# Reshaping an antibody interface against DNA topoisomerase IV

The starting design is an antibody Fv modelled against DNA topoisomerase IV from Flavobacteriaceae, possibly a single domain of it. All structures and outcomes here are computer predictions, untested by experiment.

Target: MSFKEGHFKTYLGERKDSSNLYRTKDLQIEYYRNQTDTFHIHWISNFEYELLKVNPKSKLDSIPFKVRITAIKNNYYKFRGAYQGSDFIQTGTTHIIQE

Starting design: VH: EVQLQQSGPELVKPGASVKMSCKASGYTFTIFQMHWVKQKPGQGLEWIGYIDPANGIIKYNEKFKGKATLTSDKSSSTAYMELSSLTSEDSAVYYCARGLYFAYWGQGTLVTVSA VL: DIVMTQSPATLSVTPGDRVSLSCRASQSIEILLHWYRQKSHESPRLLIKYSTKLHSGIPSRFSGSGSGSDFTLSINSVEPEDVGVYYCQNVLFYPWTFGSGTKLEIK

Computed backbone of the complex, before any changes:
Amino acid sequence: MSFKEGHFKTYLGERKDSSNLYRTKDLQIEYYRNQTDTFHIHWISNFEYELLKVNPKSKLDSIPFKVRITAIKNNYYKFRGAYQGSDFIQTGTTHIIQE
Amino acid sequence: EVQLQQSGPELVKPGASVKMSCKASGYTFTIFQMHWVKQKPGQGLEWIGYIDPANGIIKYNEKFKGKATLTSDKSSSTAYMELSSLTSEDSAVYYCARGLYFAYWGQGTLVTVSA
Amino acid sequence: DIVMTQSPATLSVTPGDRVSLSCRASQSIEILLHWYRQKSHESPRLLIKYSTKLHSGIPSRFSGSGSGSDFTLSINSVEPEDVGVYYCQNVLFYPWTFGSGTKLEIK
């Protein structure tokens, strides 16, 4: 199973609400409620990637969000993510969606 | 196999309402948004809005607020659209379509508004 | 609302021709553009997603390009079954909007 391209759902922490993601080679498009956001995605390794908003609208948007995959299962992975320089760690899961 | 089966054609009088259905099968209904699209005879496509069955969030094209009402029923895996206060401008084929890109469409429901 | 302008309105071709269909957005929609073909009396069929990504099961003669506000659908050798109306779709800004369509015909 590849996590580098296709359709995914991401759940943050223990929340039941999710984002829809579509990944291309170099972009991640995120759909959450009525919002659509596009990020550059850069894979540092098979288990680490960075996200940076394509059209930043705030100072936070201009800071890379670094993600480390902490566990891989058949159709999803667990992750820890943080903005560079932030002490806050966001956890969650990202699931492959079959179209 | 993924399938979206829409209800049959409707012939209705001006001023009436009609409620059509889009029954989904072959996938978990709550995973994808359901969108609705209008096509007047011989004309292009017009997006009406979507409903997300997982959380009940709805987005309407402002042009269709007050005209269209979107609902869904998780237990039957069915999305519904009701059109109210029908006029001849509402005569069209109405499609349901699934997801962030419309890889799957229903076969369309023809609505004819006739005096 | 984002206006999607397609040109030409009608395109008449001979089988084997290479063709390009234009779609222009009234402001940048990045790569959030999909292409569909609709044959007579049928539901639309997805061809290309996110400007350049060929949908599963679509023949490789179809390709898409562009970003921002100018997009192109190309067919490198038109076949008779390609007859239909082609629509582009903005999916960045709500309301989602379709272009007016390009009708592809065989001479």
């Amino acid at each position: 199973m590849s996590f580098k391209e296709g359709h995914f759902k991401t759940y943050l922490g223990e929340r039941k609400d999710s984002s829809n993601l579509y990944r291309t080679k170099d972009l991640q498009i995120e759909y959450y409620r009525n919002q659509t956001d596009t990020f550059h995605i850069h894979w540092i390794s098979n288990f680490e990637y960075e996200l940076l908003k394509v059209n930043p609208k705030s100072k936070l948007d201009s800071i890379p969000f670094k993600v480390r995959i902490t566990a891989i299962k058949n159709n999803y992975y667990k992750f820890r993510g943080a903005y560079q320089g932030s002490d806050f760690i966001q956890t969650g899961t990202t699931h492959i969606i079959q179209e | 196999e993924v399938q979206l089966q829409q209800s049959g054609p409707e012939l209705v009088k001006p001023g009436a309402s009609v409620k059509m259905s889009c029954k989904a099968s072959g996938y978990t209904f709550t995973i994808f948004q359901m969108h609705w699209v209008k096509q007047k005879p011989g004309q292009g496509l017009e997006w009406i809005g979507y409903i997300d069955p997982a959380n009940g969030i709805i987005k309407y094209n402002e042009k269709f607020k007050g005209k269209a009402t979107l609902t869904s029923d998780k237990s039957s895996s069915t999305a519904y659209m009701e059109l109210s206060s029908l006029t001849s401008e509402d005569s069209a084929v109405y499609y349901c379509a699934r997801g962030l890109y419309f890889a799957y469409w229903g076969q369309g429901t023809l609505v004819t508004v006739s005096a | 609302d984002i206006v999607m302008t397609q040109s030409p309105a009608t395109l008449s071709v001979t089988p084997g021709d290479r063709v390009s269909l234009s779609c222009r957005a009234s402001q940048s929609i990045e790569i959030l553009l999909h292409w569909y073909r609709q044959k007579s009396h049928e539901s639309p069929r997805l061809l290309i997603k996110y400007s350049t990504k060929l949908h599963s099961g679509i023949p490789s003669r179809f390709s898409g390009s562009g970003s921002g506000s100018d997009f192109t659908l190309s067919i490198n050798s038109v076949e008779p079954e390609d007859v239909g109306v082609y629509y582009c779709q903005n999916v960045l800004f709500y309301p989602w909007t379709f272009g007016s369509g390009t009708k592809l015909e065989i001479k």

Residues are numbered sequentially along each chain. The heavy-chain CDR3 loop sits against target His7, Asn20, Tyr22 and Tyr31, with its Arg98 forming a salt bridge to target Glu99. The heavy-chain CDR2 loop meets target Arg33 and Asn34, while the light chain covers a strand surface that includes target Leu27 and Ile29.

## Round 1

Heavy-chain Ile57, which rests against target Arg33, changes to Tyr. The variant is superior by the score and becomes the running best. Tyr57 keeps that contact, and its flat ring probably offers arginine a better surface than a branched side chain does.

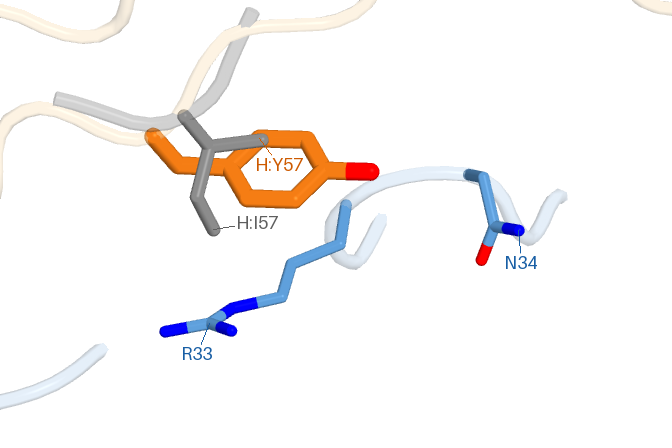
Heavy-chain Ile57 to Tyr near target Arg33 and Asn34, with the old side chain gray, the new one orange and the target blue. Only one of the repeated predictions is pictured each time, with dashes for its possible hydrogen bonds; some don't hold up in repeat predictions, and the text doesn't count them.

## Round 2

The substitutions are heavy-chain Asp52 to Glu and light-chain Glu30 to Leu, Leu32 to Pro and Ser51 to Ala. Glu30 hydrogen-bonds to target Thr38 and Asn55, Leu32 touches target Ile29, and the others lack steady contacts.

By the score, this set is inferior. Leu30 trades its hydrogen bonds for packing against target Thr38 and Val54, and Pro32 still meets Ile29. Proline may strain the loop, but no single cause is isolated.

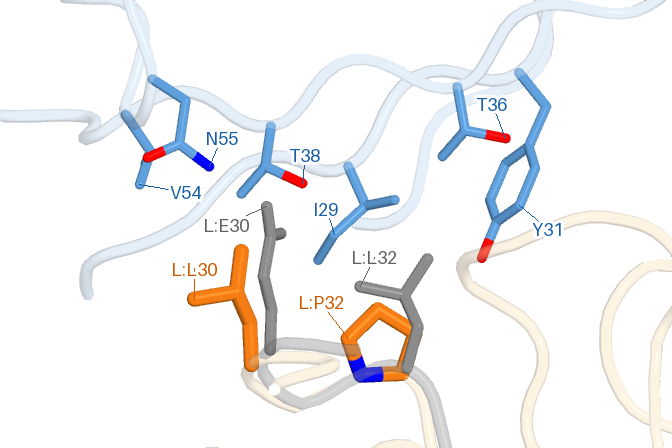
Light-chain Glu30 to Leu and Leu32 to Pro, near target Ile29, Thr38, Val54 and Asn55.

## Round 3

Light-chain Leu92, lying against target Thr36, becomes Asn. The score is essentially unchanged, so the running best stays. A backbone hydrogen bond to Thr36 replaces the packing, suggesting that leucine's side chain matters little here.

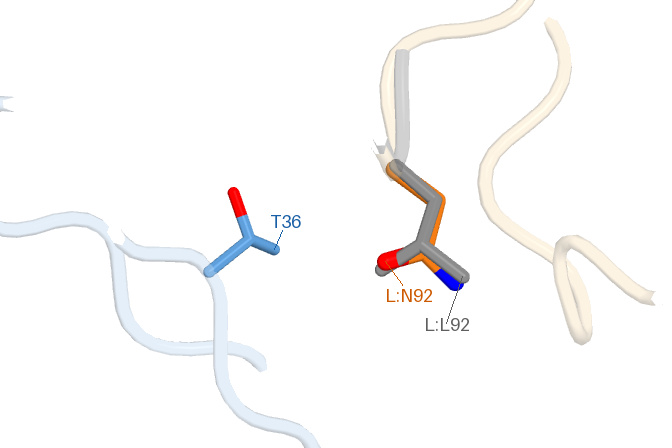
Light-chain Leu92 to Asn beside target Thr36.

## Round 4

This round combines heavy-chain Phe32 to Tyr, Tyr57 to Arg and Tyr101 to Lys with light-chain Tyr50 to Leu. On the target, Phe32 touches His7, Ile97 and Glu99; Tyr57 touches Arg33; Tyr101 meets Tyr22 and Glu99; and Tyr50 contacts Tyr22, Ile29 and Tyr31.

The result is far inferior by the score. Arg57 puts positive charge beside target Arg33, and Lys101 pairs with target Glu99 while heavy-chain Arg98 loses that salt bridge. Repulsion and the removal of three aromatic rings could both contribute.

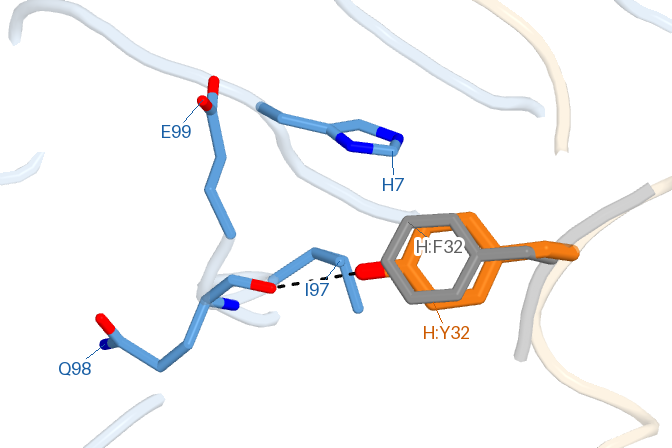
Heavy-chain Phe32 to Tyr near target His7, Ile97, Gln98 and Glu99.

## Round 5

Light-chain Tyr50 to Leu is now tested alone. The tyrosine lies against target Tyr22 and Ile29 and hydrogen-bonds to target Tyr31. The variant proves inferior by the score. Leucine retains both packing partners but cannot make the hydrogen bond, so the hydroxyl, perhaps with the ring's shape, appears valuable.

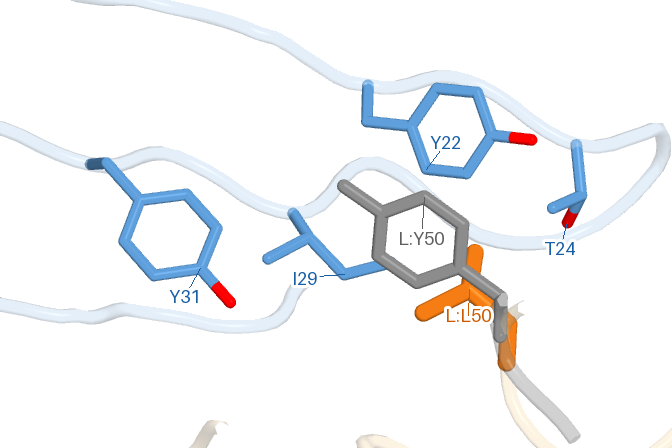
Light-chain Tyr50 to Leu among target Tyr22, Ile29 and Tyr31.

## Round 6

Heavy-chain Tyr50, hydrogen-bonded in the running best to the backbone of target Arg33, changes to His. This design is inferior by the score. Histidine only grazes Arg33 and is probably too short to make the bond.

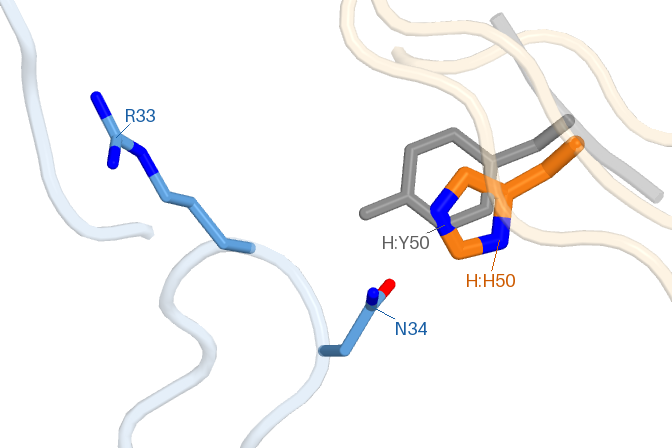
Heavy-chain Tyr50 to His near target Arg33 and Asn34.

## Round 7

Heavy-chain Asn55 to Asp accompanies light-chain Leu32 to Ser. Asn55 hydrogen-bonds to target Asp17, and Leu32 contacts target Ile29.

Superior by the score, the pair is carried forward. Asp55 forms a salt bridge with target Arg33, though it also lies near the like-charged Asp17, and Ser32 largely lets go of Ile29. The salt bridge is a plausible benefit, but neither substitution is tested alone.

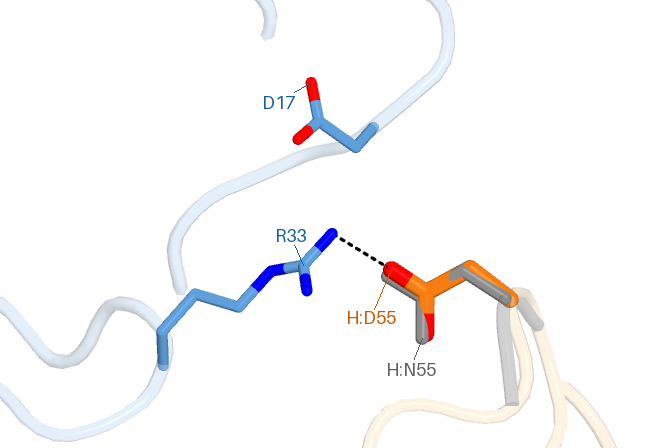
Heavy-chain Asn55 to Asp near target Asp17 and Arg33.

## Round 8

Heavy-chain Ile31 to Ala, Lys59 to Arg and Leu100 to Phe join light-chain Leu92 to Phe. On the target, Ile31 touches Ile97 and bonds through its backbone to Lys9; Lys59 meets Asn34; Leu100 fits against His7, Asn20 and Tyr31; and Leu92 now only brushes Thr36 and Thr38.

By the score, the variant is far inferior. Phe92 engages target Thr36, but Ala31 and Arg59 make only faint contacts, Phe100 loses target Tyr31, and the heavy-chain Arg98 salt bridge disappears. These losses may add up.

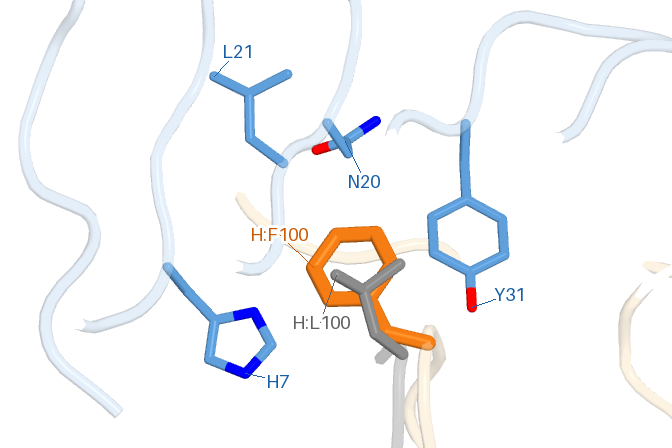
Heavy-chain Leu100 to Phe near target His7, Asn20 and Tyr31.

## Round 9

Heavy-chain Leu100, set against target His7, Asn20 and Tyr31, becomes Ile. The score holds about level, and leucine stays. Isoleucine keeps all three partners, so this site seems to accept either branching pattern.

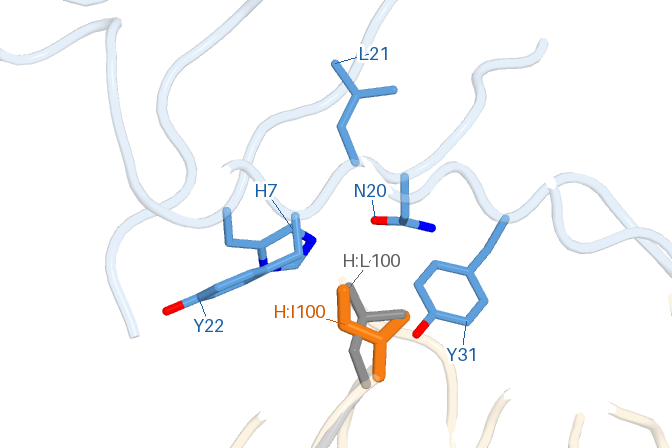
Heavy-chain Leu100 to Ile near target His7, Asn20 and Tyr31.

## Round 10

Light-chain Leu92 to Asn is tried on the newer running best, where leucine skims target Thr36 and Thr38. The two designs are comparable by the score, and the substitution is not kept. Asparagine touches both threonines just as lightly, consistent with a peripheral position.

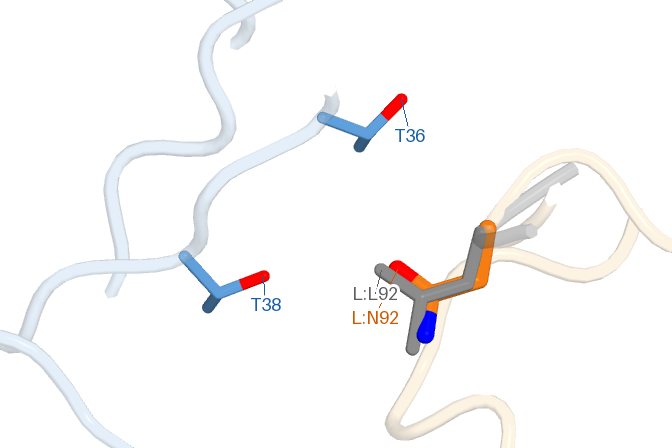
Light-chain Leu92 to Asn near target Thr36 and Thr38.

## Round 11

The substitutions are heavy-chain Gln33 to Tyr and Tyr101 to Ser, plus light-chain Leu33 to Val and His55 to Val. Gln33 grazes target Asn20, Tyr101 lies against target Tyr22 and Glu99 and hydrogen-bonds to the latter, and neither light-chain residue has a steady contact.

The combination is inferior by the score. Tyr33 adds only glancing contacts. Ser101 keeps the hydrogen bond but loses the ring's packing, and heavy-chain Arg98 loses its salt bridge; either loss may matter.

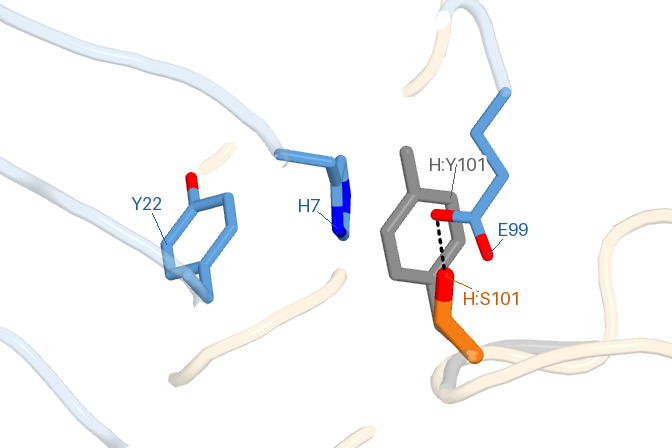
Heavy-chain Tyr101 to Ser near target His7, Tyr22 and Glu99.

## Round 12

Heavy-chain Ala54, which has no steady target contact, becomes Ser. The score hardly moves, and alanine remains. Serine finds no partner either, which likely explains the indifference.

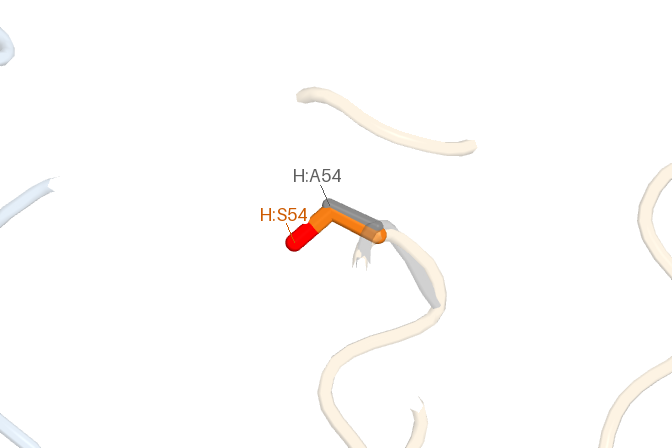
Heavy-chain Ala54 to Ser, with no target residue close enough to draw.

## Round 13

Heavy-chain Asp55 to Ala, Tyr57 to Trp and Tyr101 to Ala come with light-chain Glu30 to Met. On the target, Asp55 pairs with Arg33, Tyr57 touches Arg33 and bonds to the Asn34 backbone, Tyr101 meets Tyr22 and Glu99, and Glu30 bonds to Thr38 and Asn55.

This variant is inferior by the score. Trp57 lies against target Arg33 and Asn34, and Met30 against target Leu27, Thr38 and Val54. However, the salt bridges of heavy-chain Asp55 and Arg98 both vanish and Ala101 scarcely reaches the target, losses that probably outweigh the new packing.

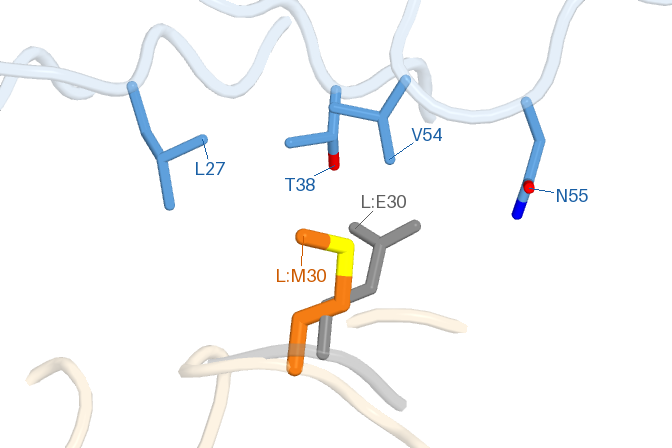
Light-chain Glu30 to Met near target Leu27, Thr38, Val54 and Asn55.

## Round 14

Heavy-chain Ile58 to Thr and Leu100 to Ile join light-chain Glu30 to Ile and Leu92 to Asn. Ile58 has no steady contact. On the target, Leu100 meets His7, Asn20 and Tyr31, Glu30 bonds to Thr38 and Asn55, and Leu92 brushes Thr36 and Thr38.

The set is superior by the score and becomes the running best. Ile30 rests against target Thr38 and Val54, the other three positions keep their contact patterns, and light-chain Val91 gains a backbone hydrogen bond to target Tyr31. Since Ile100 and Asn92 are neutral alone, Ile30, Thr58 or the combination may be responsible. Leu and Met make similar contacts at light-chain position 30 in inferior sets, so that packing is no guarantee.

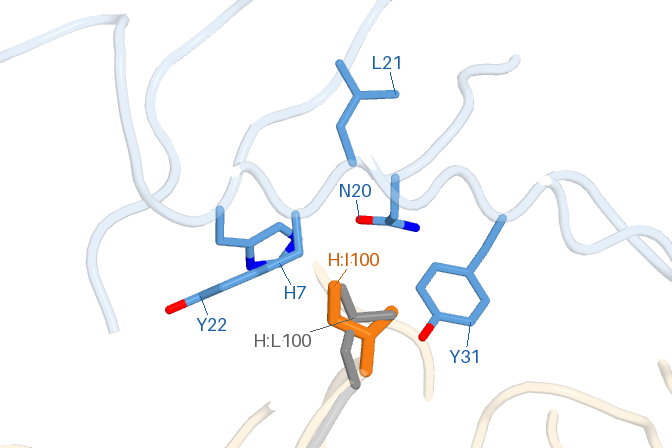
Heavy-chain Leu100 to Ile beside target His7, Asn20, Tyr22 and Tyr31.

## Round 15

Heavy-chain Tyr57, which touches target Arg33 and hydrogen-bonds to the target Asn34 backbone, becomes Phe. The designs are about equal by the score, so tyrosine stays. Phenylalanine loses the bond but keeps the Arg33 contact, suggesting that the ring matters more than the hydroxyl.

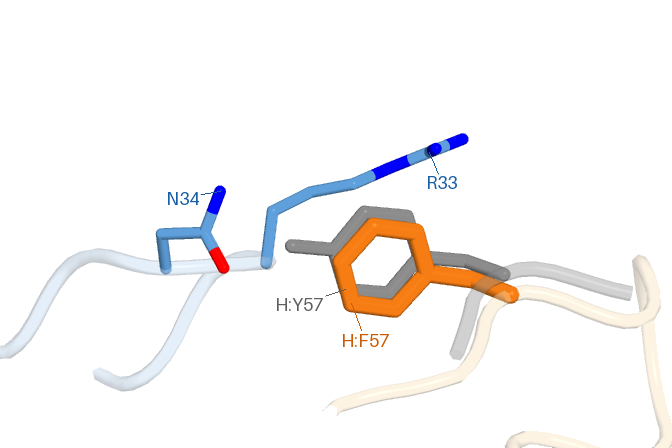
Heavy-chain Tyr57 to Phe near target Arg33 and Asn34.

## The final design

The best design overall comes from round 14. It is far superior to the start by the score, and its interface is predicted with confidence. It carries heavy-chain Asp55, Tyr57, Thr58 and Ile100, and light-chain Ile30, Ser32 and Asn92.

Final design: VH: EVQLQQSGPELVKPGASVKMSCKASGYTFTIFQMHWVKQKPGQGLEWIGYIDPADGYTKYNEKFKGKATLTSDKSSSTAYMELSSLTSEDSAVYYCARGIYFAYWGQGTLVTVSA VL: DIVMTQSPATLSVTPGDRVSLSCRASQSIIISLHWYRQKSHESPRLLIKYSTKLHSGIPSRFSGSGSGSDFTLSINSVEPEDVGVYYCQNVNFYPWTFGSGTKLEIK

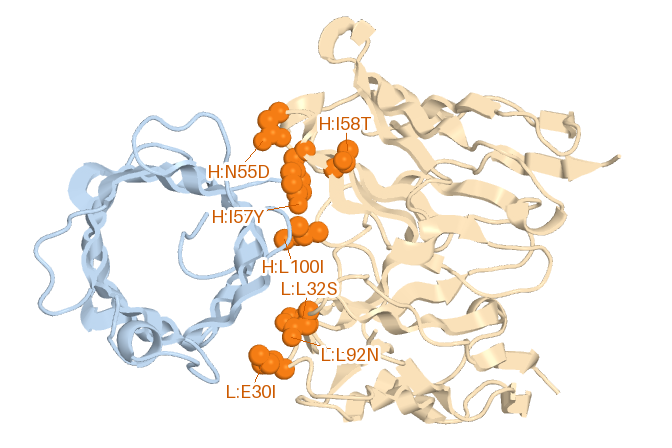
The final complex, with the target pale blue, the binder pale orange and side chains that differ from the start as orange spheres.

## What the target wants

Around target Arg33, the predictions favor an aromatic ring at heavy-chain position 57 and a tyrosine at heavy-chain 50 to reach the backbone. Around target Tyr22, Ile29 and Tyr31, they favor light-chain Tyr50 and a branched aliphatic residue, Leu or Ile, at heavy-chain 100. Heavy-chain Ala54 and light-chain Leu92 tolerate small polar replacements.

Evidence from combined substitutions is less certain. It supports an acid at heavy-chain 55, Ile at light-chain 30, and keeping heavy-chain Ile31 and Phe32 against target Ile97. It also favors heavy-chain Arg98 and Tyr101 at target Glu99, since every variant that loses that salt bridge is inferior.

The predictions argue against shortening either Tyr50 and, more tentatively, against removing the ring of heavy-chain Tyr101, placing Phe at heavy-chain 100, or bringing positive charge beside target Arg33.